A minibinder for succinate dehydrogenase assembly factor 2

The binder covers the N-terminal region of mitochondrial succinate dehydrogenase assembly factor 2 from Dracunculus medinensis. This surface runs from helices rich in leucine and phenylalanine, through a more polar turn, to a neighbouring loop and helix from later in the chain. All structures and binding effects described here are computed, and none has been measured.

Target sequence: MTFVFLQLFLTVEQFSILNYRNETVETLRSRLIYQSKKRGILENDILIGGFAEINSLKNLNYSQLIEYDKIINGEHNEWDLYYYLSGRKELPADLKNSEVFKIIIDFVNEKKRRSFDKKKKIFV

Starting binder, 82 residues: QDPLDMSPEELMDRFLHPSREERERLEKLVPRMVEAVRKINRLSPQIMNAMSDEEYKRLQKEFRAAFEEAERILRQIDRVLQ

The predicted pose of the binder on its target:
């Protein structure tokens, strides 16, 4: 009775706030930075690690850090993540609807643009 | 209809089905339960938007206290209803 009645008012997300991995915001941020730099393939060390290094994930609030965790440590394997980030594969619904994943893609695309523009070596 | 938009009487009639004697006791408890839930709902987005440990730890303490209050009231309701 008591648990069922409480469920009328509260979401699964609110119950999850009590139990998410026993990490504070700063501890969660630190773990994700480390894991972003230690991927299974070099391509993702560069793309995902580079994203985490630029701002140390400081622009992400707690809910966005949880979403980031689900993206980089969830069900998508390393090759699929690379193909999604590089635009070589159509995004599944979960990533297509993720504002956090869009932020990562925007970073990746901006980094590609900057690398192309830095062609000034020979003429110096 | 969102249960938080229902009156205490509607909540009792729809979900608890109290006897006349039980209703008299629940009238003191159900409004307090709703208030505790409103506090949880107000705190949840603030925790989800937290940027720092100082903000997170303060909000988490308040959130856990509101949850514990709601559970205490629910146990009292459960005792009234058997």
């Amino acid at each position: 009775m008591t648990f069922v009645f409480l469920q009328l008012f509260l979401t699964v997300e609110q119950f999850s706030i009590l139990n998410y991995r026993n990490e504070t915001v700063e501890t969660l941020r630190s773990r994700l930075i480390y894991q972003s730099k230690k991927r299974g393939i070099l391509e993702n060390d560069i793309l995902i690690g580079g994203f985490a290094e630029i701002n140390s994930l400081k622009n992400l609030n707690y809910s966005q850090l949880i979403e980031y965790d689900k993206i980089i440590n969830g069900e998508h394997n390393e090759w699929d993540l690379y193909y999604y980030l590089s635009g070589r594969k159509e995004l599944p619904a979960d990533l297509k609807n993720s504002e956090v994943f869009k932020i990562i893609i925007d970073f990746v695309n901006e980094k590609k643009r900057r690398s192309f523009d830095k062609k000034k070596k020979i003429f110096v | 209809q969102d249960p938080l938009d229902m009156s205490p009487e509607e909540l009792m009639d729809r979900f608890l089905h109290p006897s006349r004697e039980e209703r008299e006791r629940l009238e003191k408890l159900v409004p307090r339960m709703v208030e505790a839930v409103r506090k949880i709902n107000r705190l949840s987005p603030q925790i989800m938007n937290a940027m720092s440990d100082e903000e997170y730890k303060r909000l988490q303490k308040e959130f856990r206290a509101a949850f514990e209050e709601a559970e205490r009231i629910l146990r009292q309701i459960d005792r009234v209803l058997q």

Every mutation is in the binder. Each round is compared with the reference, the best design so far, which is initially the starting binder.

The first round tests Tyr56→Arg in helix 3, where the tyrosine lies against target Thr24, Val25 and Tyr62. Introducing it is predicted to lower binding. The variant cannot be placed reliably, but a flexible, charged chain is probably a poor substitute for a ring on this largely nonpolar patch.

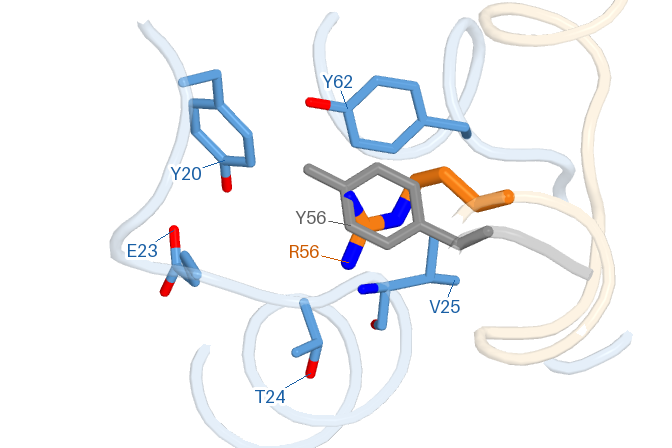
Tyr56→Arg near target Thr24, Val25 and Tyr62, with the old side chain gray, the new one orange and target residues blue. In every panel, a dashed line is a polar contact in that particular model; the text counts only contacts that most of the models share.

Leu4→Arg + Met51→Pro changes two loop residues. Leu4 touches target Phe9, while Met51 rests on target Asn59, Leu60 and Asn61 and hydrogen-bonds through its backbone to target Arg29. In this variant, modelled binding is weaker than in the reference. Its position is uncertain, and either the charge at a greasy contact or proline's constraint on the loop could be responsible.

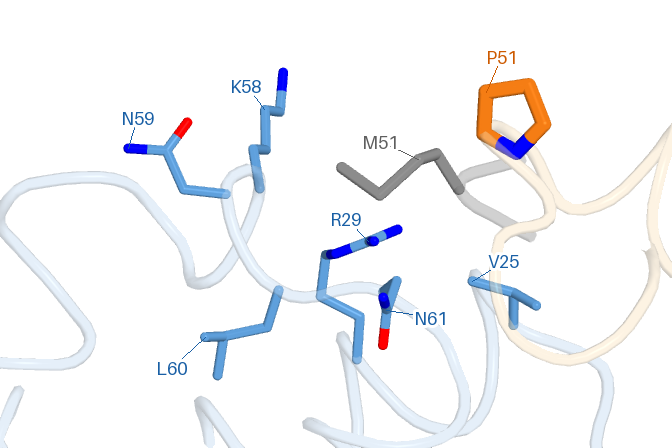
Met51→Pro, laid onto the earlier design's pose, near target Arg29, Asn59, Leu60 and Asn61.

Asp53→Leu replaces a loop residue that hydrogen-bonds to target Thr24 and the backbone of target Val25 and Glu26, despite Glu26's like charge. Predicted binding strength shrinks. No dependable complex emerges; losing the hydrogen bonds presumably costs more than relieving the repulsion gains.

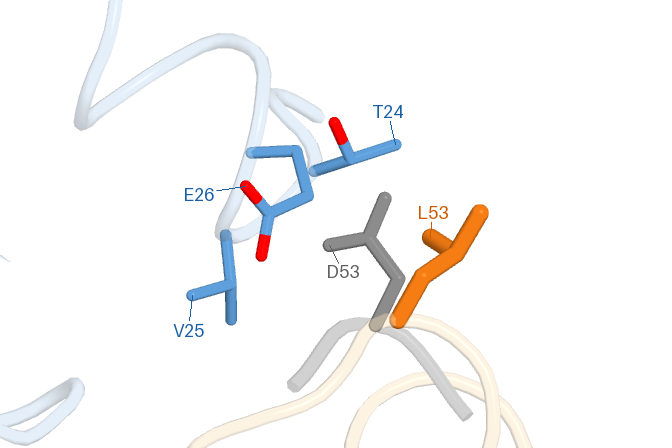
Asp53→Leu beside target Thr24, Val25 and Glu26.

Asp53→Asn + Phe63→Tyr alters the same aspartate and a ring that contacts target Gln14, Ile17 and Leu18. Introducing the pair is expected to lower binding. With no trustworthy placement, a poorer hydrogen-bond acceptor at 53 cannot be separated from an awkward hydroxyl at 63.

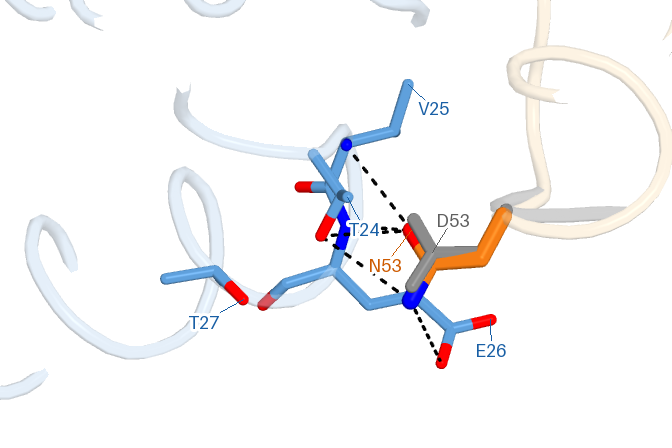
Asp53→Asn beside target Thr24, Val25 and Glu26.

Asn41→His + Asp53→Tyr replaces that aspartate along with a helix 2 residue that hydrogen-bonds to target Gln14. The computed bond with the target is weaker than in the reference. The geometry is unresolved, though either ring may be too large to reproduce the original polar contacts.

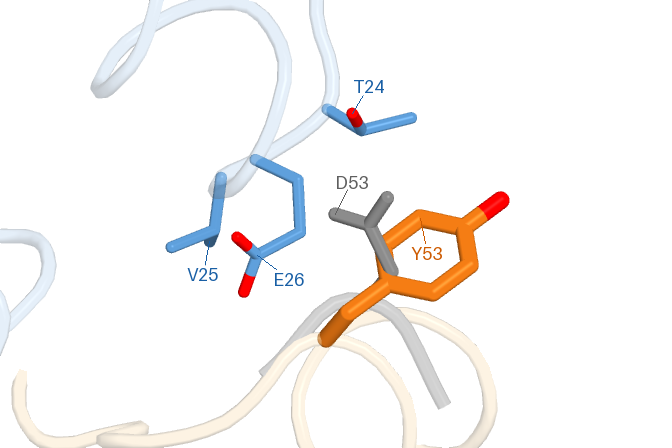
Asp53→Tyr beside target Thr24, Val25 and Glu26.

Ala50→Ser changes a loop residue whose backbone hydrogen-bonds to the backbone of target Tyr62. For this variant, predicted binding strength grows, and it becomes the reference. The backbone bond remains, while binder Phe63 loses touch with target Ile17 and binder Arg64 loses its bond to the backbone of target Leu18. These contacts do not explain the gain.

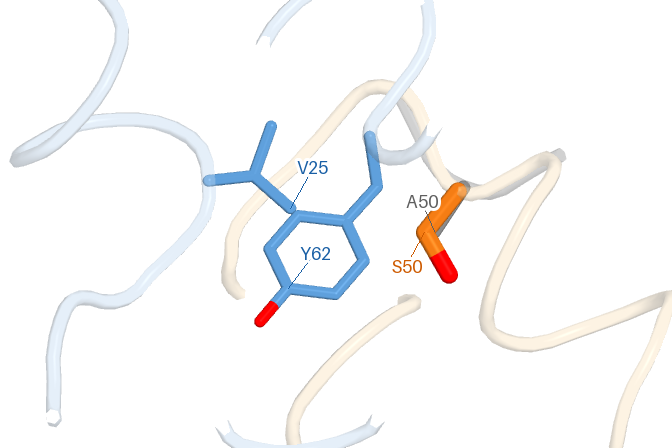
Ala50→Ser near target Val25 and Tyr62.

Ser44→Val alters a helix 2 residue that touches and hydrogen-bonds to target Gln14. Introducing it is predicted to leave binding about intact, so the reference stands. Valine keeps the touch without the hydrogen bond, and binder Phe67 reaches target Leu6. The serine hydroxyl appears dispensable.

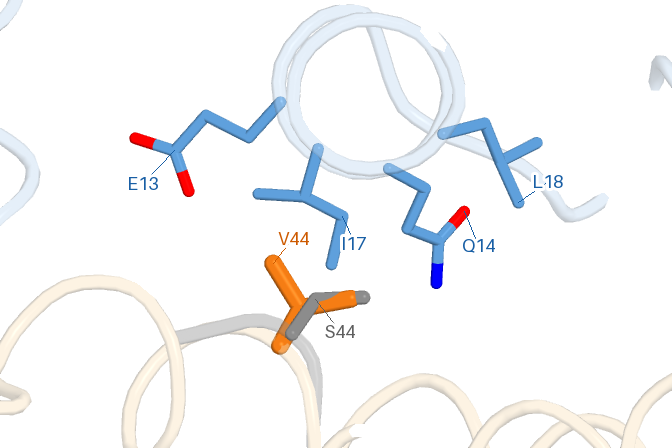
Ser44→Val near target Gln14 and Ile17.

Asn41→Tyr + Asp53→Arg replaces the binder's hydrogen-bond partners for target Gln14 and for the target's Thr24–Glu26 turn. Modelled binding is far weaker than in the reference. There is no reliable structure to inspect. Arginine might attract target Glu26, but it cannot accept hydrogen bonds as aspartate does, and the bulky tyrosine may also contribute.

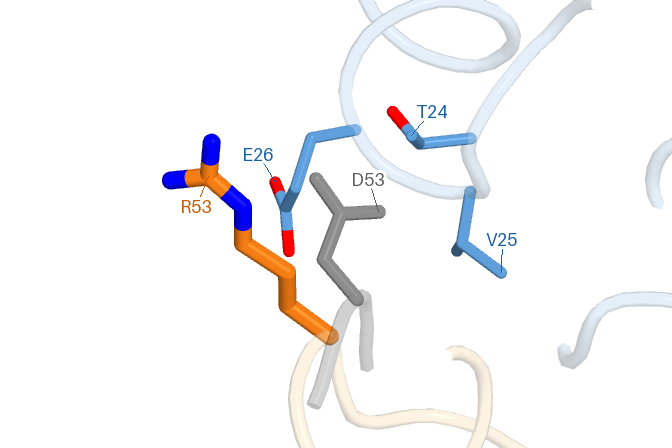
Arg replacing Asp53 beside target Thr24, Val25 and Glu26.

Ser50→His revisits the residue paired through its backbone with target Tyr62. Predicted binding strength shrinks. The placement is uncertain, but since alanine and serine both fit, the ring may crowd this close approach of the chains.

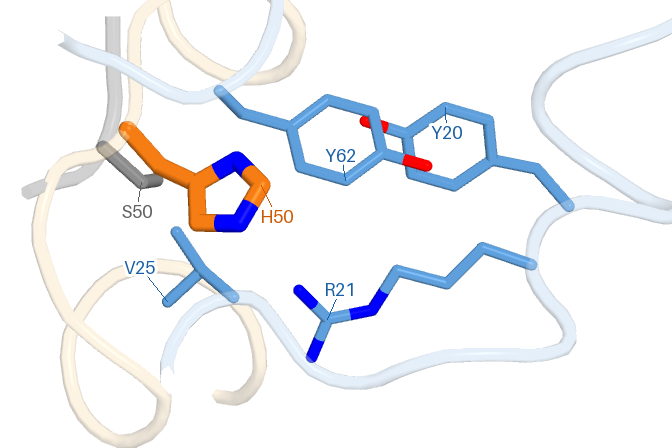
Ser50→His near target Tyr20, Val25 and Tyr62.

Asn41→Thr + Asp53→His again changes the partners of target Gln14 and the Thr24–Glu26 turn. Introducing both is expected to lower binding sharply. No settled arrangement results. Disruption at the turn would fit the other Asp53 variants, although the threonine's share is unknown.

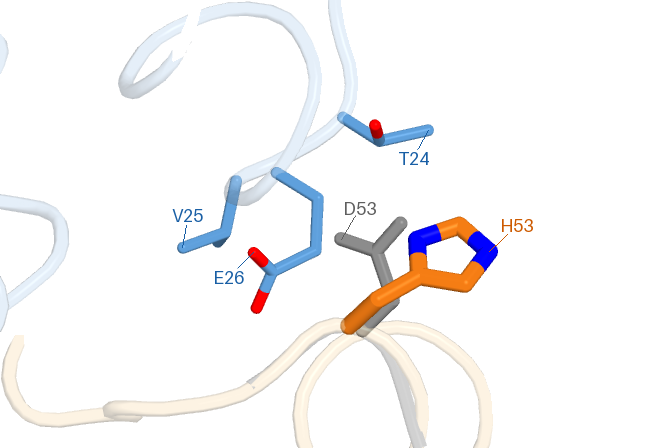
Asp53→His beside target Thr24, Val25 and Glu26.

Arg64→Met changes a helix 3 residue that has no consistent target contact in the reference. In this variant, the computed bond with the target is far stronger, and it becomes the reference. Methionine settles against target Leu18 and Arg21, probably covering nonpolar surface without bringing a like charge near that arginine. Binder Met33 and Phe63 regain contact with target Phe9 and Ile17 respectively, and binder Tyr56 bonds to the backbone of target Glu23. Binder Asn49 loses its bond to target Asn61.

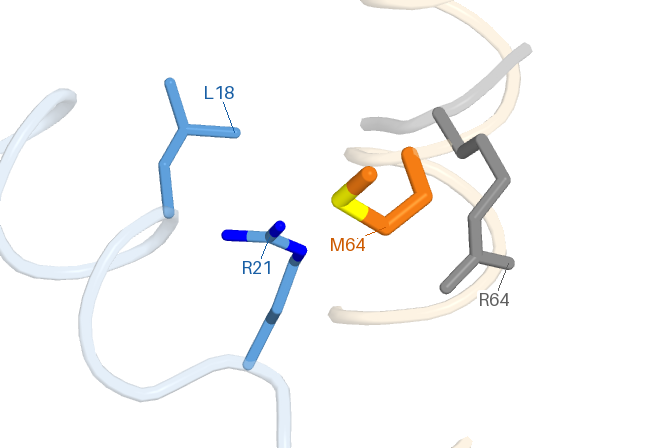
Arg64→Met beside target Leu18 and Arg21.

Asp2→Pro + Tyr56→Phe pairs a residue lacking steady target contact with the ring on target Thr24, Val25 and Tyr62, which now also hydrogen-bonds to Tyr62 and the Glu23 backbone. Predicted binding strength grows, and both mutations enter the reference. Pro2 has no steady contact either. Phe56 keeps the packing without the hydrogen bonds, and binder Gln60 takes over the bond to target Glu23. The hydroxyl seems unnecessary, but neither mutation can be credited alone.

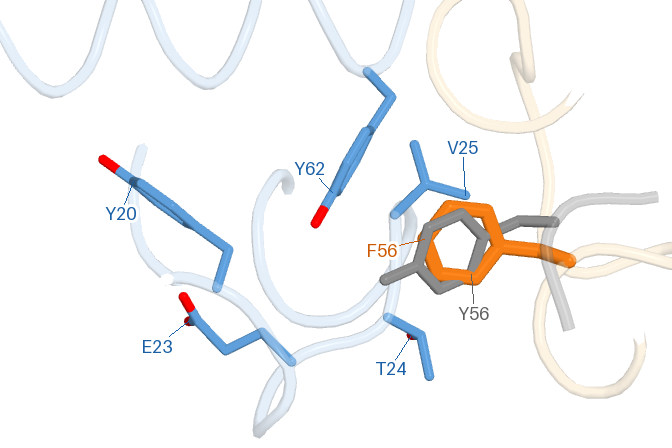
Tyr56→Phe near target Glu23, Thr24, Val25 and Tyr62.

Phe56→Arg replaces the ring lying on target Thr24, Val25 and Tyr62. Introducing it is predicted to lower binding greatly. Arginine reaches the same residues, but binder Asp53 loses its bond to target Thr24 and sits near the like charge of target Glu26. Binder Met51 also loses its bond to target Arg29. An aromatic ring here probably helps seat the preceding loop.

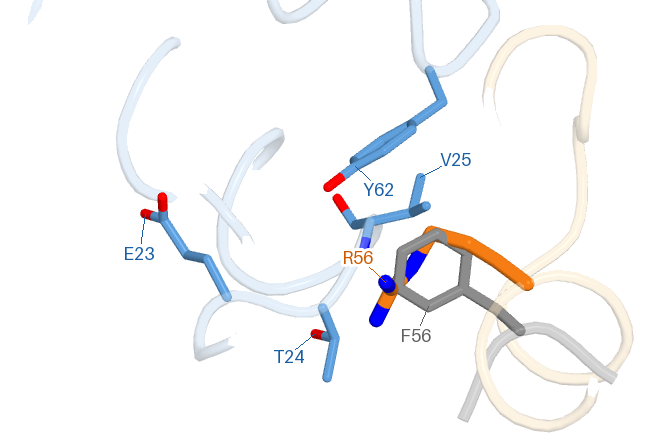
Phe56→Arg near target Thr24, Val25 and Tyr62.

Ser52→Glu alters a loop residue that only grazes target Val25 and Glu26. Modelled binding is about as strong as in the reference, which is retained. Glutamate stays equally peripheral, which may be why its charge is tolerated. Binder helix 1 loses contacts with target Phe5, Leu8 and Phe9 at no evident cost.

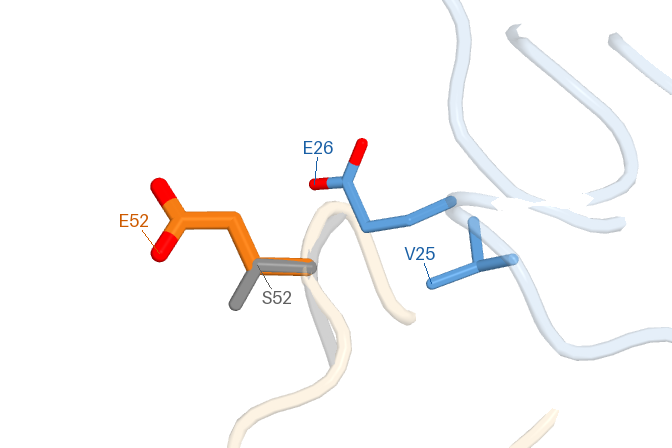
Ser52→Glu near target Val25 and Glu26.

Gln60→Ala shortens a helix 3 residue that leans on target Arg21 and hydrogen-bonds to the backbone of target Glu23. Predicted binding strength shrinks sharply. The binder shifts, Ala60 touches target Leu18 instead, and binder helix 1 loses contacts with target Phe5, Leu8 and Phe9. Glutamine's reach and amide likely hold helix 3 in register.

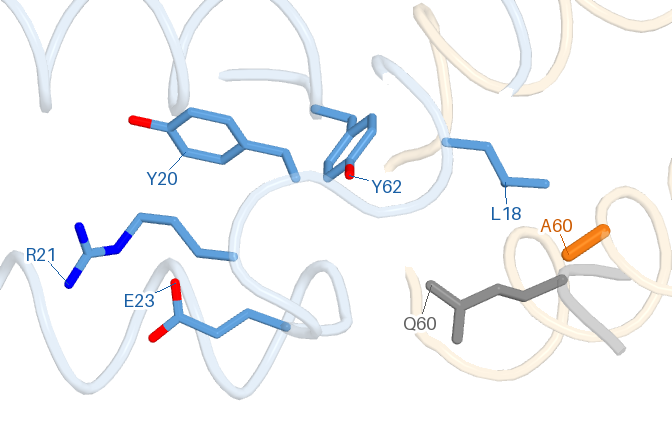
Gln60→Ala near target Leu18, Arg21 and Glu23.

Glu62→Gln neutralizes a helix 3 residue with no lasting target contact. Introducing it is expected to leave binding essentially intact, and it is not carried forward. Glutamine also stays clear of the target, so charge here seems to matter little.

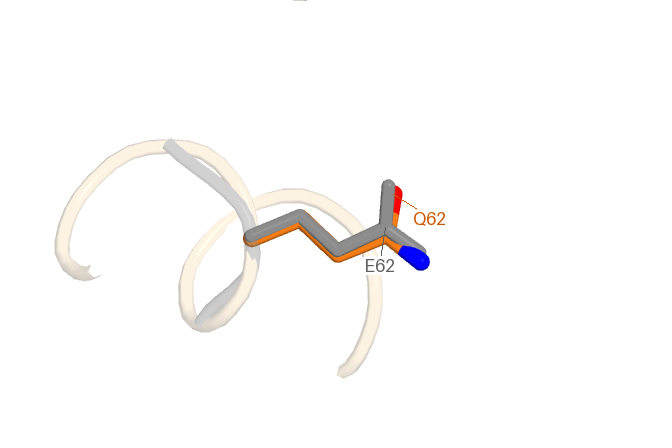
Glu62→Gln, with no target residue close enough to be drawn.

The best design carries Asp2→Pro + Ala50→Ser + Tyr56→Phe + Arg64→Met. It is predicted to bind far better than the start, with a confidently modelled interface.

Final binder: QPPLDMSPEELMDRFLHPSREERERLEKLVPRMVEAVRKINRLSPQIMNSMSDEEFKRLQKEFMAAFEEAERILRQIDRVLQ

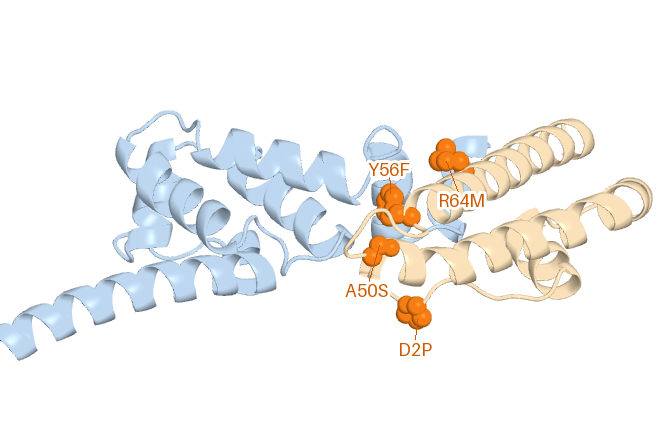
The final complex, with the target pale blue, the binder pale orange and side chains that differ from the start as orange spheres.

The predictions favor a binder that combines nonpolar packing with well-placed hydrogen bonds around the target's turn. They favor an aromatic ring at binder position 56 against target Thr24, Val25 and Tyr62, and methionine at 64 against target Leu18 and Arg21. Binder Asp53 suits the target's Thr24–Glu26 turn, binder Gln60 reaches the backbone of target Glu23, and a small residue, preferably serine, fits at 50 opposite target Tyr62. Binder Leu4, Met33, Val37, Phe67 and Leu74 cover the target's greasy N-terminal stretch in the model, though none was tested alone. Binder positions 44, 52 and 62 tolerate the substitutions tried.

The predictions argue against arginine at 56, histidine at 50, alanine at 60 and replacing Asp53, whose variants all fare worse, although only leucine was tried alone. Binder Asn41, Met51 and Phe63 change only within unfavorable pairs, so their individual needs remain open.